# Minibinder variants against universal stress protein E

The target was universal stress protein E from Enterobacteriaceae.

Target sequence: MAMYQNMLVVIDPNQDDQPALRRAVYLHQRIGGKIKAFLPIYDFSYEMTTLLSPDERTAMRQGVISQRTAWIHEQAKYYLNAGVPIEIKVVWHNRPFEAIIQEVISGGARFGAKNGAPT

Starting binder sequence: VNEKLKNKIEALVLQSKDGKIEITIVLDATMMSEKAKKEFLKLLKKAFAKLPKKDQDLFDGAEFKLVEFEVPN

Co-folded model of the target and the binder:
């Protein structure tokens, strides 16, 4: 019964409803396991602007990350209030498949040499 | 979005040979086309090939399964 011990739930940024998260909570409540709600984001218009200094761009990225983190928390609030332990992680990354793979590999790297970038 | 795939869930399961490590990627079935799934698996296998050989040998490999769970409303 080792299935679903570590669930990396990919959040859909285009809708409030998150069926993948709802299913992961359903499984957690029945067979246990950990849940990480993961969202890689990137905004091309922010990265293309010439109106911001490097420090302002960094602050803007952190603001967007914080806003999206709060948004995911809102989608998960009833699960969290019921005691379901959900880790929320939003990363700034222009290649979402690579971000997902990096998150999977970093989760496994504690059994061997580090091969991925720290997040 | 395809209404037939709404609320259906896909899982990609990675499990070590000893069964002690399992990572499951859970996503809405509408988030990836068949082409995107093939590309994702190709990138995943490429990333695993860069790991030390002993780490590569710990896993059975990745299998992308369409798990058609109807999520209760």
């Amino acid at each position: 019964m080792a299935m679903y011990q570590n669930m990396l739930v990919v959040i859909d940024p285009n809708q409030d409803d998150q069926p993948a998260l709802r299913r992961a909570v359903y499984l957690h409540q029945r067979i246990g396991g950990k849940i990480k709600a993961f969202l890689p984001i990137y905004d091309f218009s922010y990265e293309m602007t010439t109106l911001l200094s490097p420090d302002e761009r960094t602050a803007m990225r952190q603001g967007v990350i914080s806003q999206r983190t709060a948004w995911i928390h809102e989608q998960a609030k009833y699960y969290l209030n019921a005691g379901v332990p959900i880790e929320i992680k939003v990363v700034w990354h222009n290649r979402p498949f690579e971000a997902i793979i990096q998150e999977v590999i970093s989760g496994g790297a504690r059994f061997g040499a580090k091969n991925g970038a720290p997040t | 979005v395809n209404e037939k795939l709404k609320n259906k869930i896909e899982a990609l399961v990675l499990q070590s040979k000893d069964g002690k490590i399992e990572i499951t990627i859970v996503l809405d079935a509408t988030m990836m086309s068949e082409k995107a799934k093939k590309e994702f698996l190709k990138l995943l296998k490429k990333a695993f090939a860069k790991l030390p050989k002993k780490d590569q040998d710990l896993f059975d490999g990745a299998e992308f399964k369409l798990v058609e769970f109807e999520v209760p409303n």

All structures and effects on binding here were computed rather than measured, with each verdict resting on a model's rating of the predicted interface.

## The second strand and its surroundings

The first mutant made the change I25W in the starting design, where Ile25 of the binder's second strand lay against target Ile100 and Val104. It was inferior by the score, and the starting design remained the current lead. The mutant could not be placed reliably on the target, perhaps because an indole ring was too bulky for this aliphatic patch.

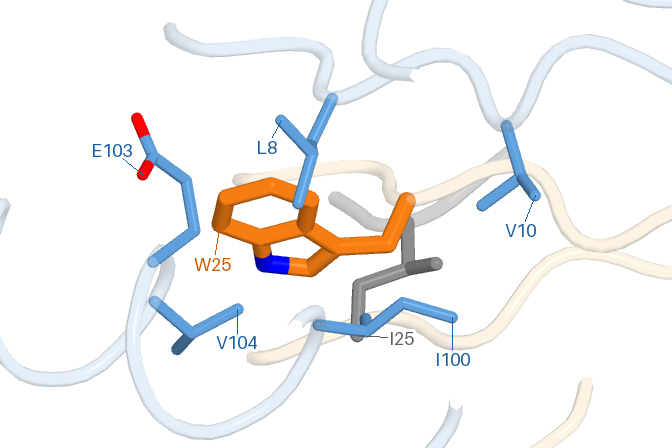
I25W laid onto the earlier pose, with the old side chain in gray, the new one in orange, and target Leu8, Val10, Ile100, Glu103 and Val104 in blue. Dashes in these pictures mark polar contacts in a single prediction; the discussion ignores those that don't recur across predictions.

N7D altered a binder loop residue that had no consistent contact with the target. The change was predicted to diminish binding and was dropped. No dependable pose emerged, and the contacts did not explain the loss.

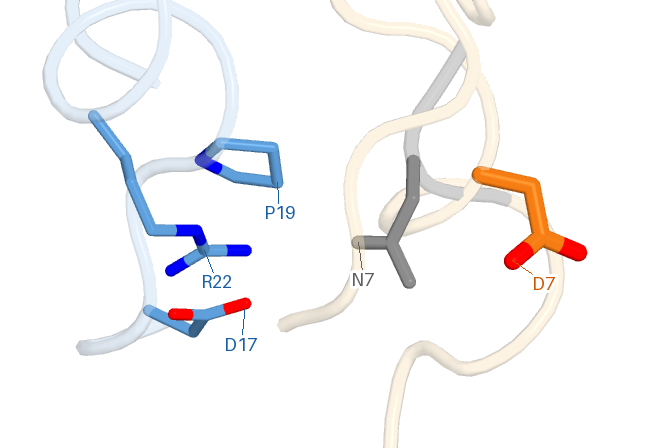
N7D laid onto the earlier pose, near target Asp17, Pro19 and Arg22.

V26I/F69E changed two binder strands. Val26 had formed backbone hydrogen bonds with target Leu8 and Val10 and touched Val9 and Ala20, while Phe69, in the third strand, rested on target Arg23. The pair was predicted to boost binding greatly and became the current lead. Ile26 kept the backbone bonds and met target Met7, Ala20 and Ala24, whereas Glu69 found no regular partner. The added methyl group may have filled a hydrophobic space, although neither change was tested alone.

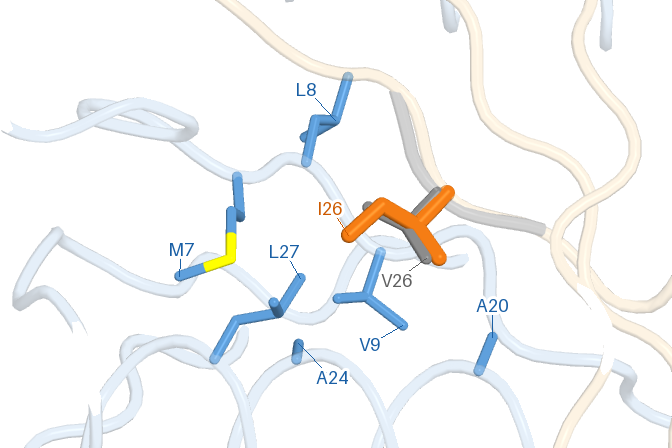
V26I among target Met7, Leu8, Val9, Ala20, Ala24 and Leu27.

L27I replaced a binder leucine that only grazed target Val10 and Ala20. This mutant was superior by the score and was carried forward. Ile27 settled against target Val10, suggesting that branching nearer the backbone put its carbon atoms in a better position. Elsewhere, binder Glu69 reached target Arg22, and binder Glu22 lost contacts with target Met3, Tyr4 and Gln5.

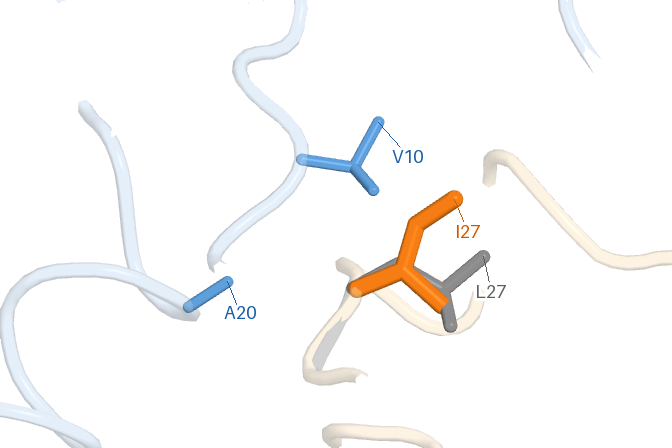
L27I beside target Val10 and Ala20.

## The paired strand and the flanking contacts

In E22P/L43A, the replaced Glu22 had touched target Ala2 and paired through its backbone with target Asn6, and Leu43, in the binder's second helix, had leaned on target Phe97. The mutant was far inferior to the current lead by the score. Pro22 touched target Ala2 and Met3 and Ala43 still met Phe97, but the binder shifted and the bonds from position 22 to Asn6 disappeared. Disturbed strand pairing and a smaller helix side chain could each have contributed.

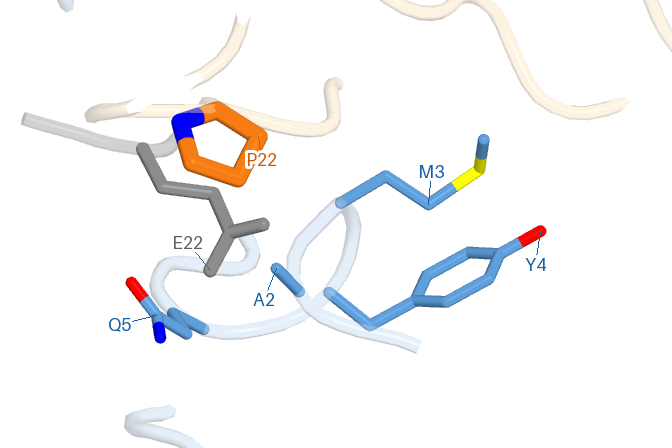
E22P next to target Ala2, Met3, Tyr4 and Gln5.

I9R/E22D shortened the same glutamate and put arginine in place of binder Ile9, which had covered target Pro19, Ala20 and Arg23 from the first strand. Together they were predicted to diminish binding sharply. In a shifted pose, Arg9 still touched target Arg23 but sat near the positive charge of Arg22, and Asp22 only brushed target Tyr4, Gln5 and Asn6. Repulsion and looser pairing were both plausible causes.

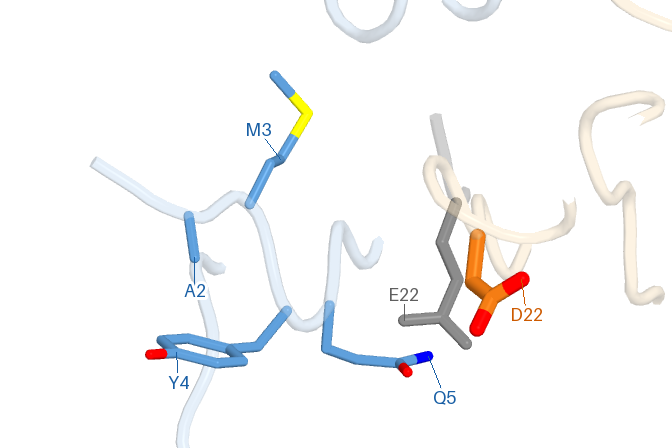
E22D with target Ala2, Met3, Tyr4 and Gln5.

E22T changed only binder Glu22, the partner of target Ala2 and Asn6. By the score, it was inferior to the current lead. Thr22 touched target Met3 and kept a hydrogen bond to Asn6, but their backbone pairing was lost as the binder moved. Threonine generally suits strands, so that preference alone seemed insufficient here.

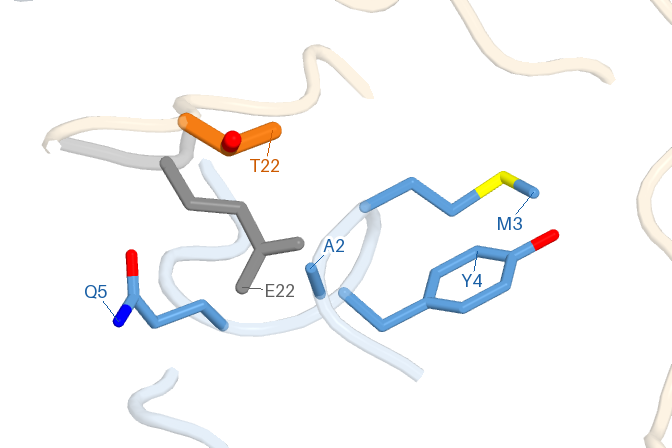
E22T alongside target Ala2, Met3, Tyr4 and Gln5.

I23N/E69F replaced binder Ile23, which had contacted target Val104, and Glu69, which by now formed a salt bridge with target Arg22. The mutant was far inferior by the score. The binder adopted a different pose, with Asn23 scarcely reaching target Asn6 and Phe69 lying on target Leu27. Losing a hydrophobic contact, a charge pair or both probably undermined the earlier arrangement.

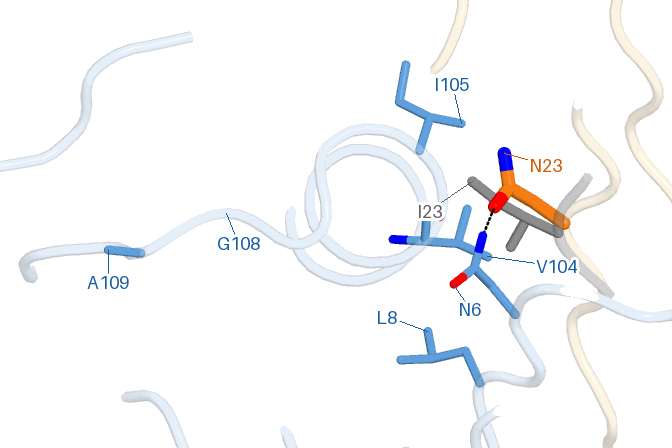
I23N with target Asn6, Leu8, Val104, Ile105, Gly108 and Ala109.

I25Y put tyrosine where binder Ile25 had met target Ile100 and Val104. It was predicted to diminish binding severely, and its placement on the target was uncertain. Taken with the tryptophan mutant, this suggested that the site accommodated a compact aliphatic side chain better than a large aromatic one.

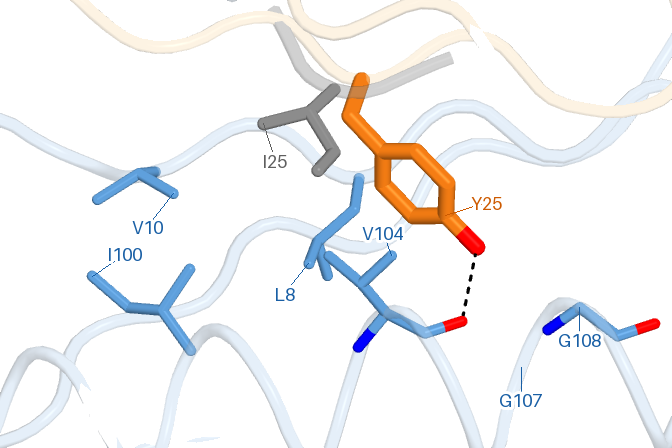
I25Y with target Leu8, Val10, Ile100, Val104, Gly107 and Gly108.

I26V/I27R altered adjacent binder residues: Ile26 had faced target Met7, Ala20 and Ala24, and Ile27 had faced target Val10. The result was far inferior by the score, so the current lead kept both isoleucines. No trustworthy pose was obtained. Trimming one hydrophobic side chain while placing a charge beside a nonpolar surface may have weakened packing on both faces of the strand.

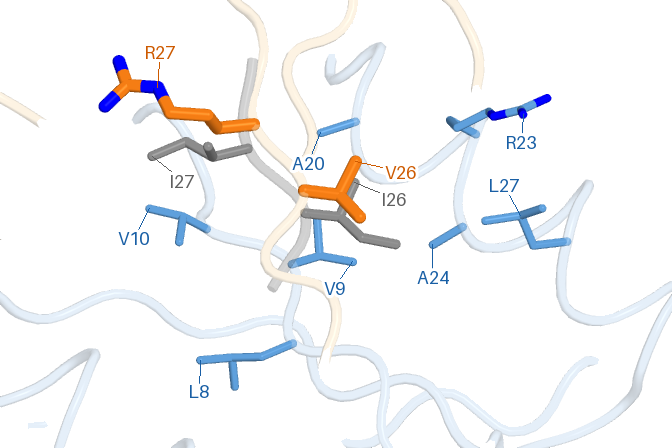
I26V/I27R with target Leu8, Val9, Val10, Ala20, Arg23, Ala24 and Leu27.

## The second helix and the binder's sheet

L43F introduced an aromatic ring where binder Leu43 had rested on target Phe97. The change was predicted to diminish binding greatly. Phe43 still touched Phe97, but the binder shifted, separating its Ile9 from target Ala20 and its Asp28 from target Gln15. The larger ring may have been accommodated at the expense of the fit elsewhere.

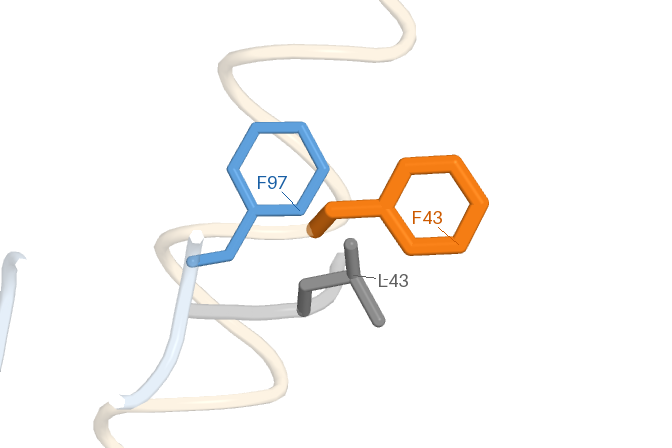
L43F beside target Phe97, with the old binder laid onto the new pose.

E22P/T24V changed two binder residues that paired with the target backbone, Glu22 at Asn6 and Thr24 at Asn6 and Leu8. By the score, this mutant was far inferior. Those backbone bonds survived, and Val24 gained a contact with target Tyr4, but the pose moved and binder Ile9 again left target Ala20. Proline's constrained backbone might have displaced the strand, although its effect could not be separated from that of the valine.

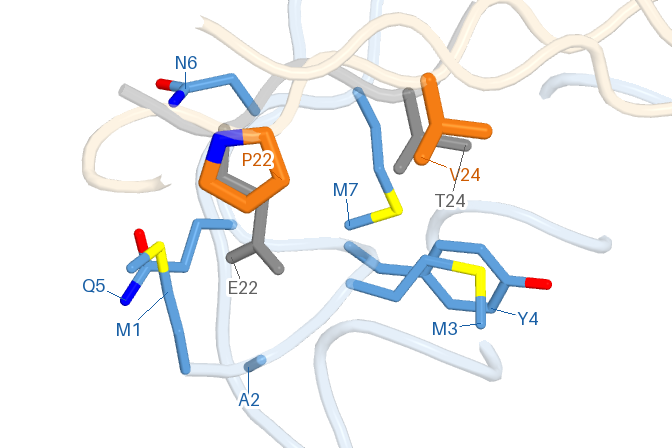
E22P/T24V along the target segment from Met1 to Met7.

I9E placed an acid where binder Ile9 had touched target Pro19, Ala20 and Arg23. It was predicted to diminish binding by a wide margin. Glu9 formed a salt bridge with Arg23 but gave up Pro19 and Ala20, and binder Glu69 lost its bridge to target Arg22. Since mutants bearing either charge at position 9 fared poorly, nonpolar coverage there seemed more valuable than an ion pair.

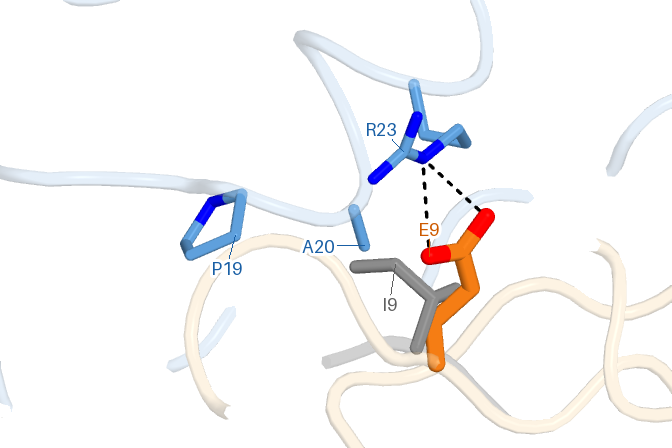
I9E facing target Pro19, Ala20 and Arg23.

I27V removed one carbon from the binder side chain lying against target Val10. The mutant was inferior by the score and was set aside. Val27 retained that contact, and binder Asp55 and Leu58 even gained contacts with target Phe111. With both leucine and valine ranking below isoleucine, the position appeared to benefit from length and early branching together.

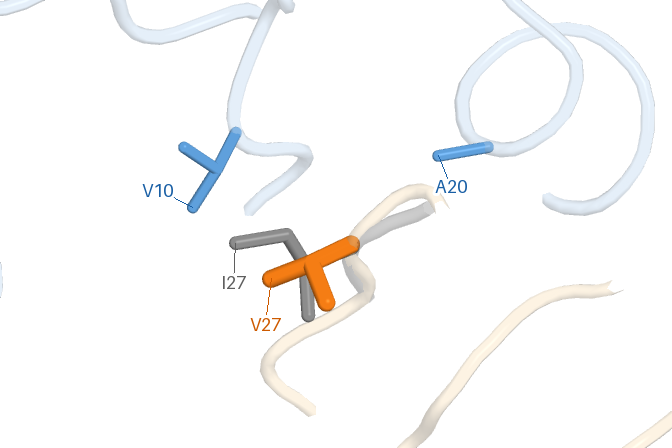
I27V near target Val10 and Ala20.

L44F enlarged a residue of the binder's second helix that had contacted target Ile101. This was predicted to diminish binding. Phe44 reached target Val104 as well as Ile101, but binder Phe48 came away from target Ile105, and binder Asp28 lost its hydrogen bond to target Gln15. The extra bulk may have cost neighboring contacts more than it added.

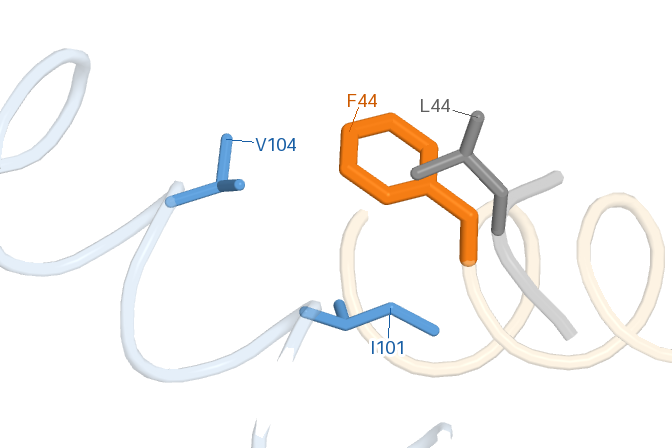
L44F against target Ile101 and Val104.

## The ends of the second strand and the interface rim

D28P changed the far end of the binder's second strand, where Asp28 had hydrogen bonded to target Gln15 while lying close to target Asp12. It was predicted to boost binding strongly, and the mutant became the current lead. Pro28 nestled against target Val10 and Asp12. Binder Thr30 now hydrogen bonded to Asp12, and the backbone of binder Lys6 to Gln15, although some contacts lapsed, including that of binder Ile23 with target Val104. Relief of repulsion between the two acids was a likely reason, and the proline ring may also have steadied the strand's end.

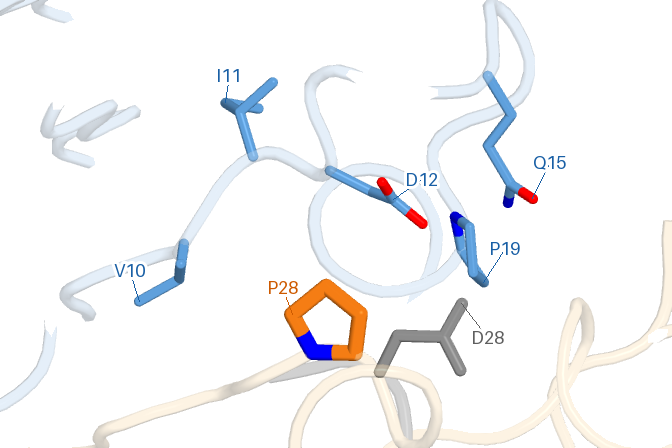
D28P among target Val10, Ile11, Asp12, Gln15 and Pro19.

I26V/E39D shortened two binder side chains. Ile26 had paired with target Leu8 and Val10 and touched Ala20 and Ala24, while Glu39, in the second helix, had lain against target Phe97. The mutant was far inferior to the current lead by the score. In the shifted pose, Val26 lost its backbone pairing and met target Val104 instead, and Asp39 had no lasting contact. This fitted a preference for isoleucine at position 26, but the loss at Phe97 could also have mattered.

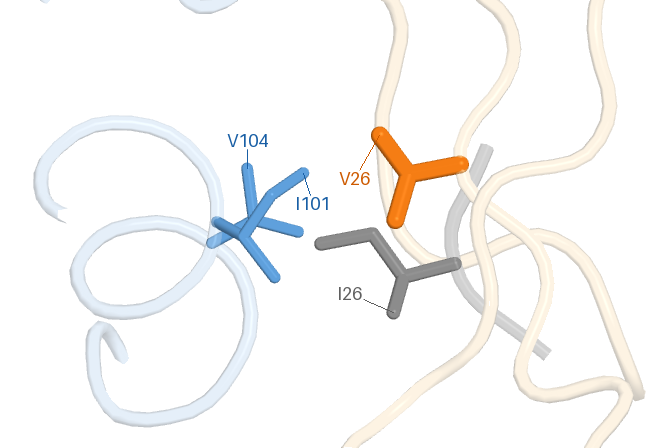
I26V with target Ile101 and Val104, the old binder being laid onto the new pose.

L43Q/N73Q replaced binder Leu43, which now only skimmed target Phe97, Glu98 and Ile101, and the terminal Asn73, which hydrogen bonded to target Arg22. The mutant was about level by the score, and the current lead was retained. Gln43 stayed at the fringe of the same residues, and Gln73 lightly touched target Asp17 and Arg22. Both positions seemed peripheral in this pose.

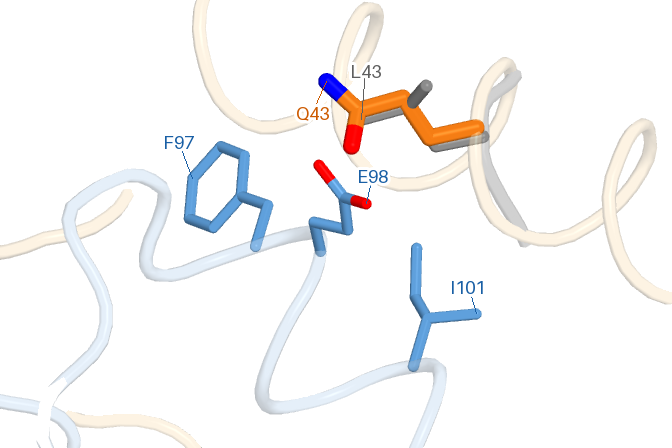
L43Q near target Phe97, Glu98 and Ile101.

K8Y/K20R changed binder Lys8, a first-strand residue just within reach of target Pro19, and Lys20, a loop residue whose backbone paired with target Met3 and Tyr4. The combination was predicted to diminish binding greatly and was not kept. Tyr8 met target Ala20 and hydrogen bonded to Arg23, but binder Ile9 lost target Pro19 and Ala20, and Arg20 made no persistent contact. The tyrosine may have displaced its neighbor, or the lost backbone pairing may have been responsible.

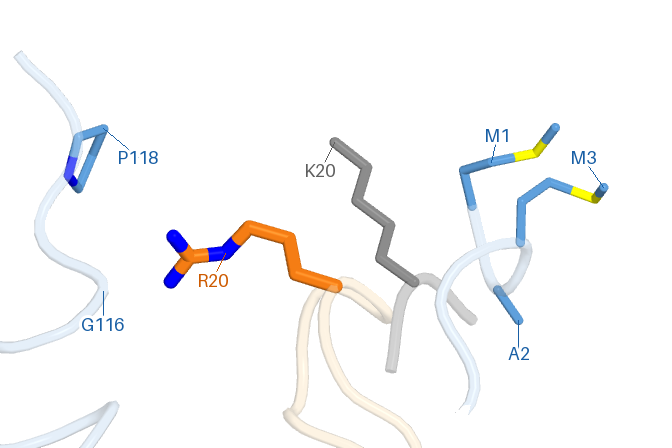
K20R with target Met1, Ala2, Met3, Gly116 and Pro118.

## The whole interface

The best design overall was the D28P mutant, which carried V26I/L27I/D28P/F69E relative to the start. It was far superior to the starting design by the score, and its interface was predicted with confidence.

Final binder sequence: VNEKLKNKIEALVLQSKDGKIEITIIIPATMMSEKAKKEFLKLLKKAFAKLPKKDQDLFDGAEFKLVEEEVPN

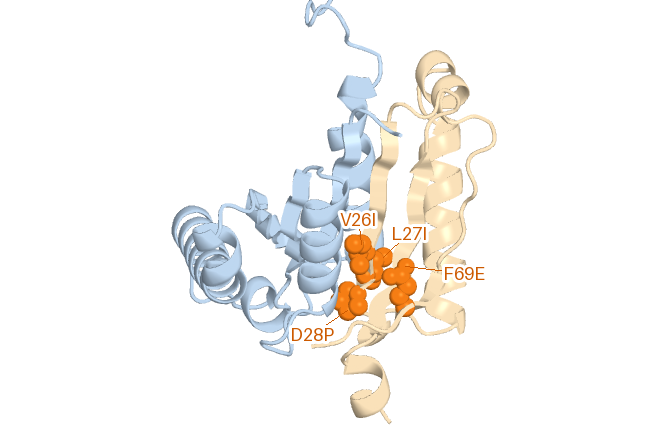
The final complex, with the target in pale blue, the binder in pale orange, and side chains that differ from the start as orange spheres.

The predictions favored a binder that extended the target's sheet, with binder residues 20, 22, 24 and 26 pairing along the target backbone from Met3 to Val10. Isoleucine was preferred at binder positions 25 and 27, against target Val104 and Val10, and probably at 26, against target Ala20 and Ala24. Glutamate ranked best at binder position 22, and proline suited position 28 far better than an acid beside target Asp12.

Around that strand, the favored design kept nonpolar side chains on nonpolar surfaces: binder Ile9 on target Pro19 and Ala20, and binder Phe40, Leu44 and Phe48 along target Phe97, Ile100, Ile101 and Ile105. An acid at binder position 69 complemented target Arg22 or Arg23, though its contribution was never isolated. The predictions argued against large rings at binder positions 25, 43 and 44, a charge at position 9, and changes that loosened the strand pairing, even when they brought new contacts elsewhere.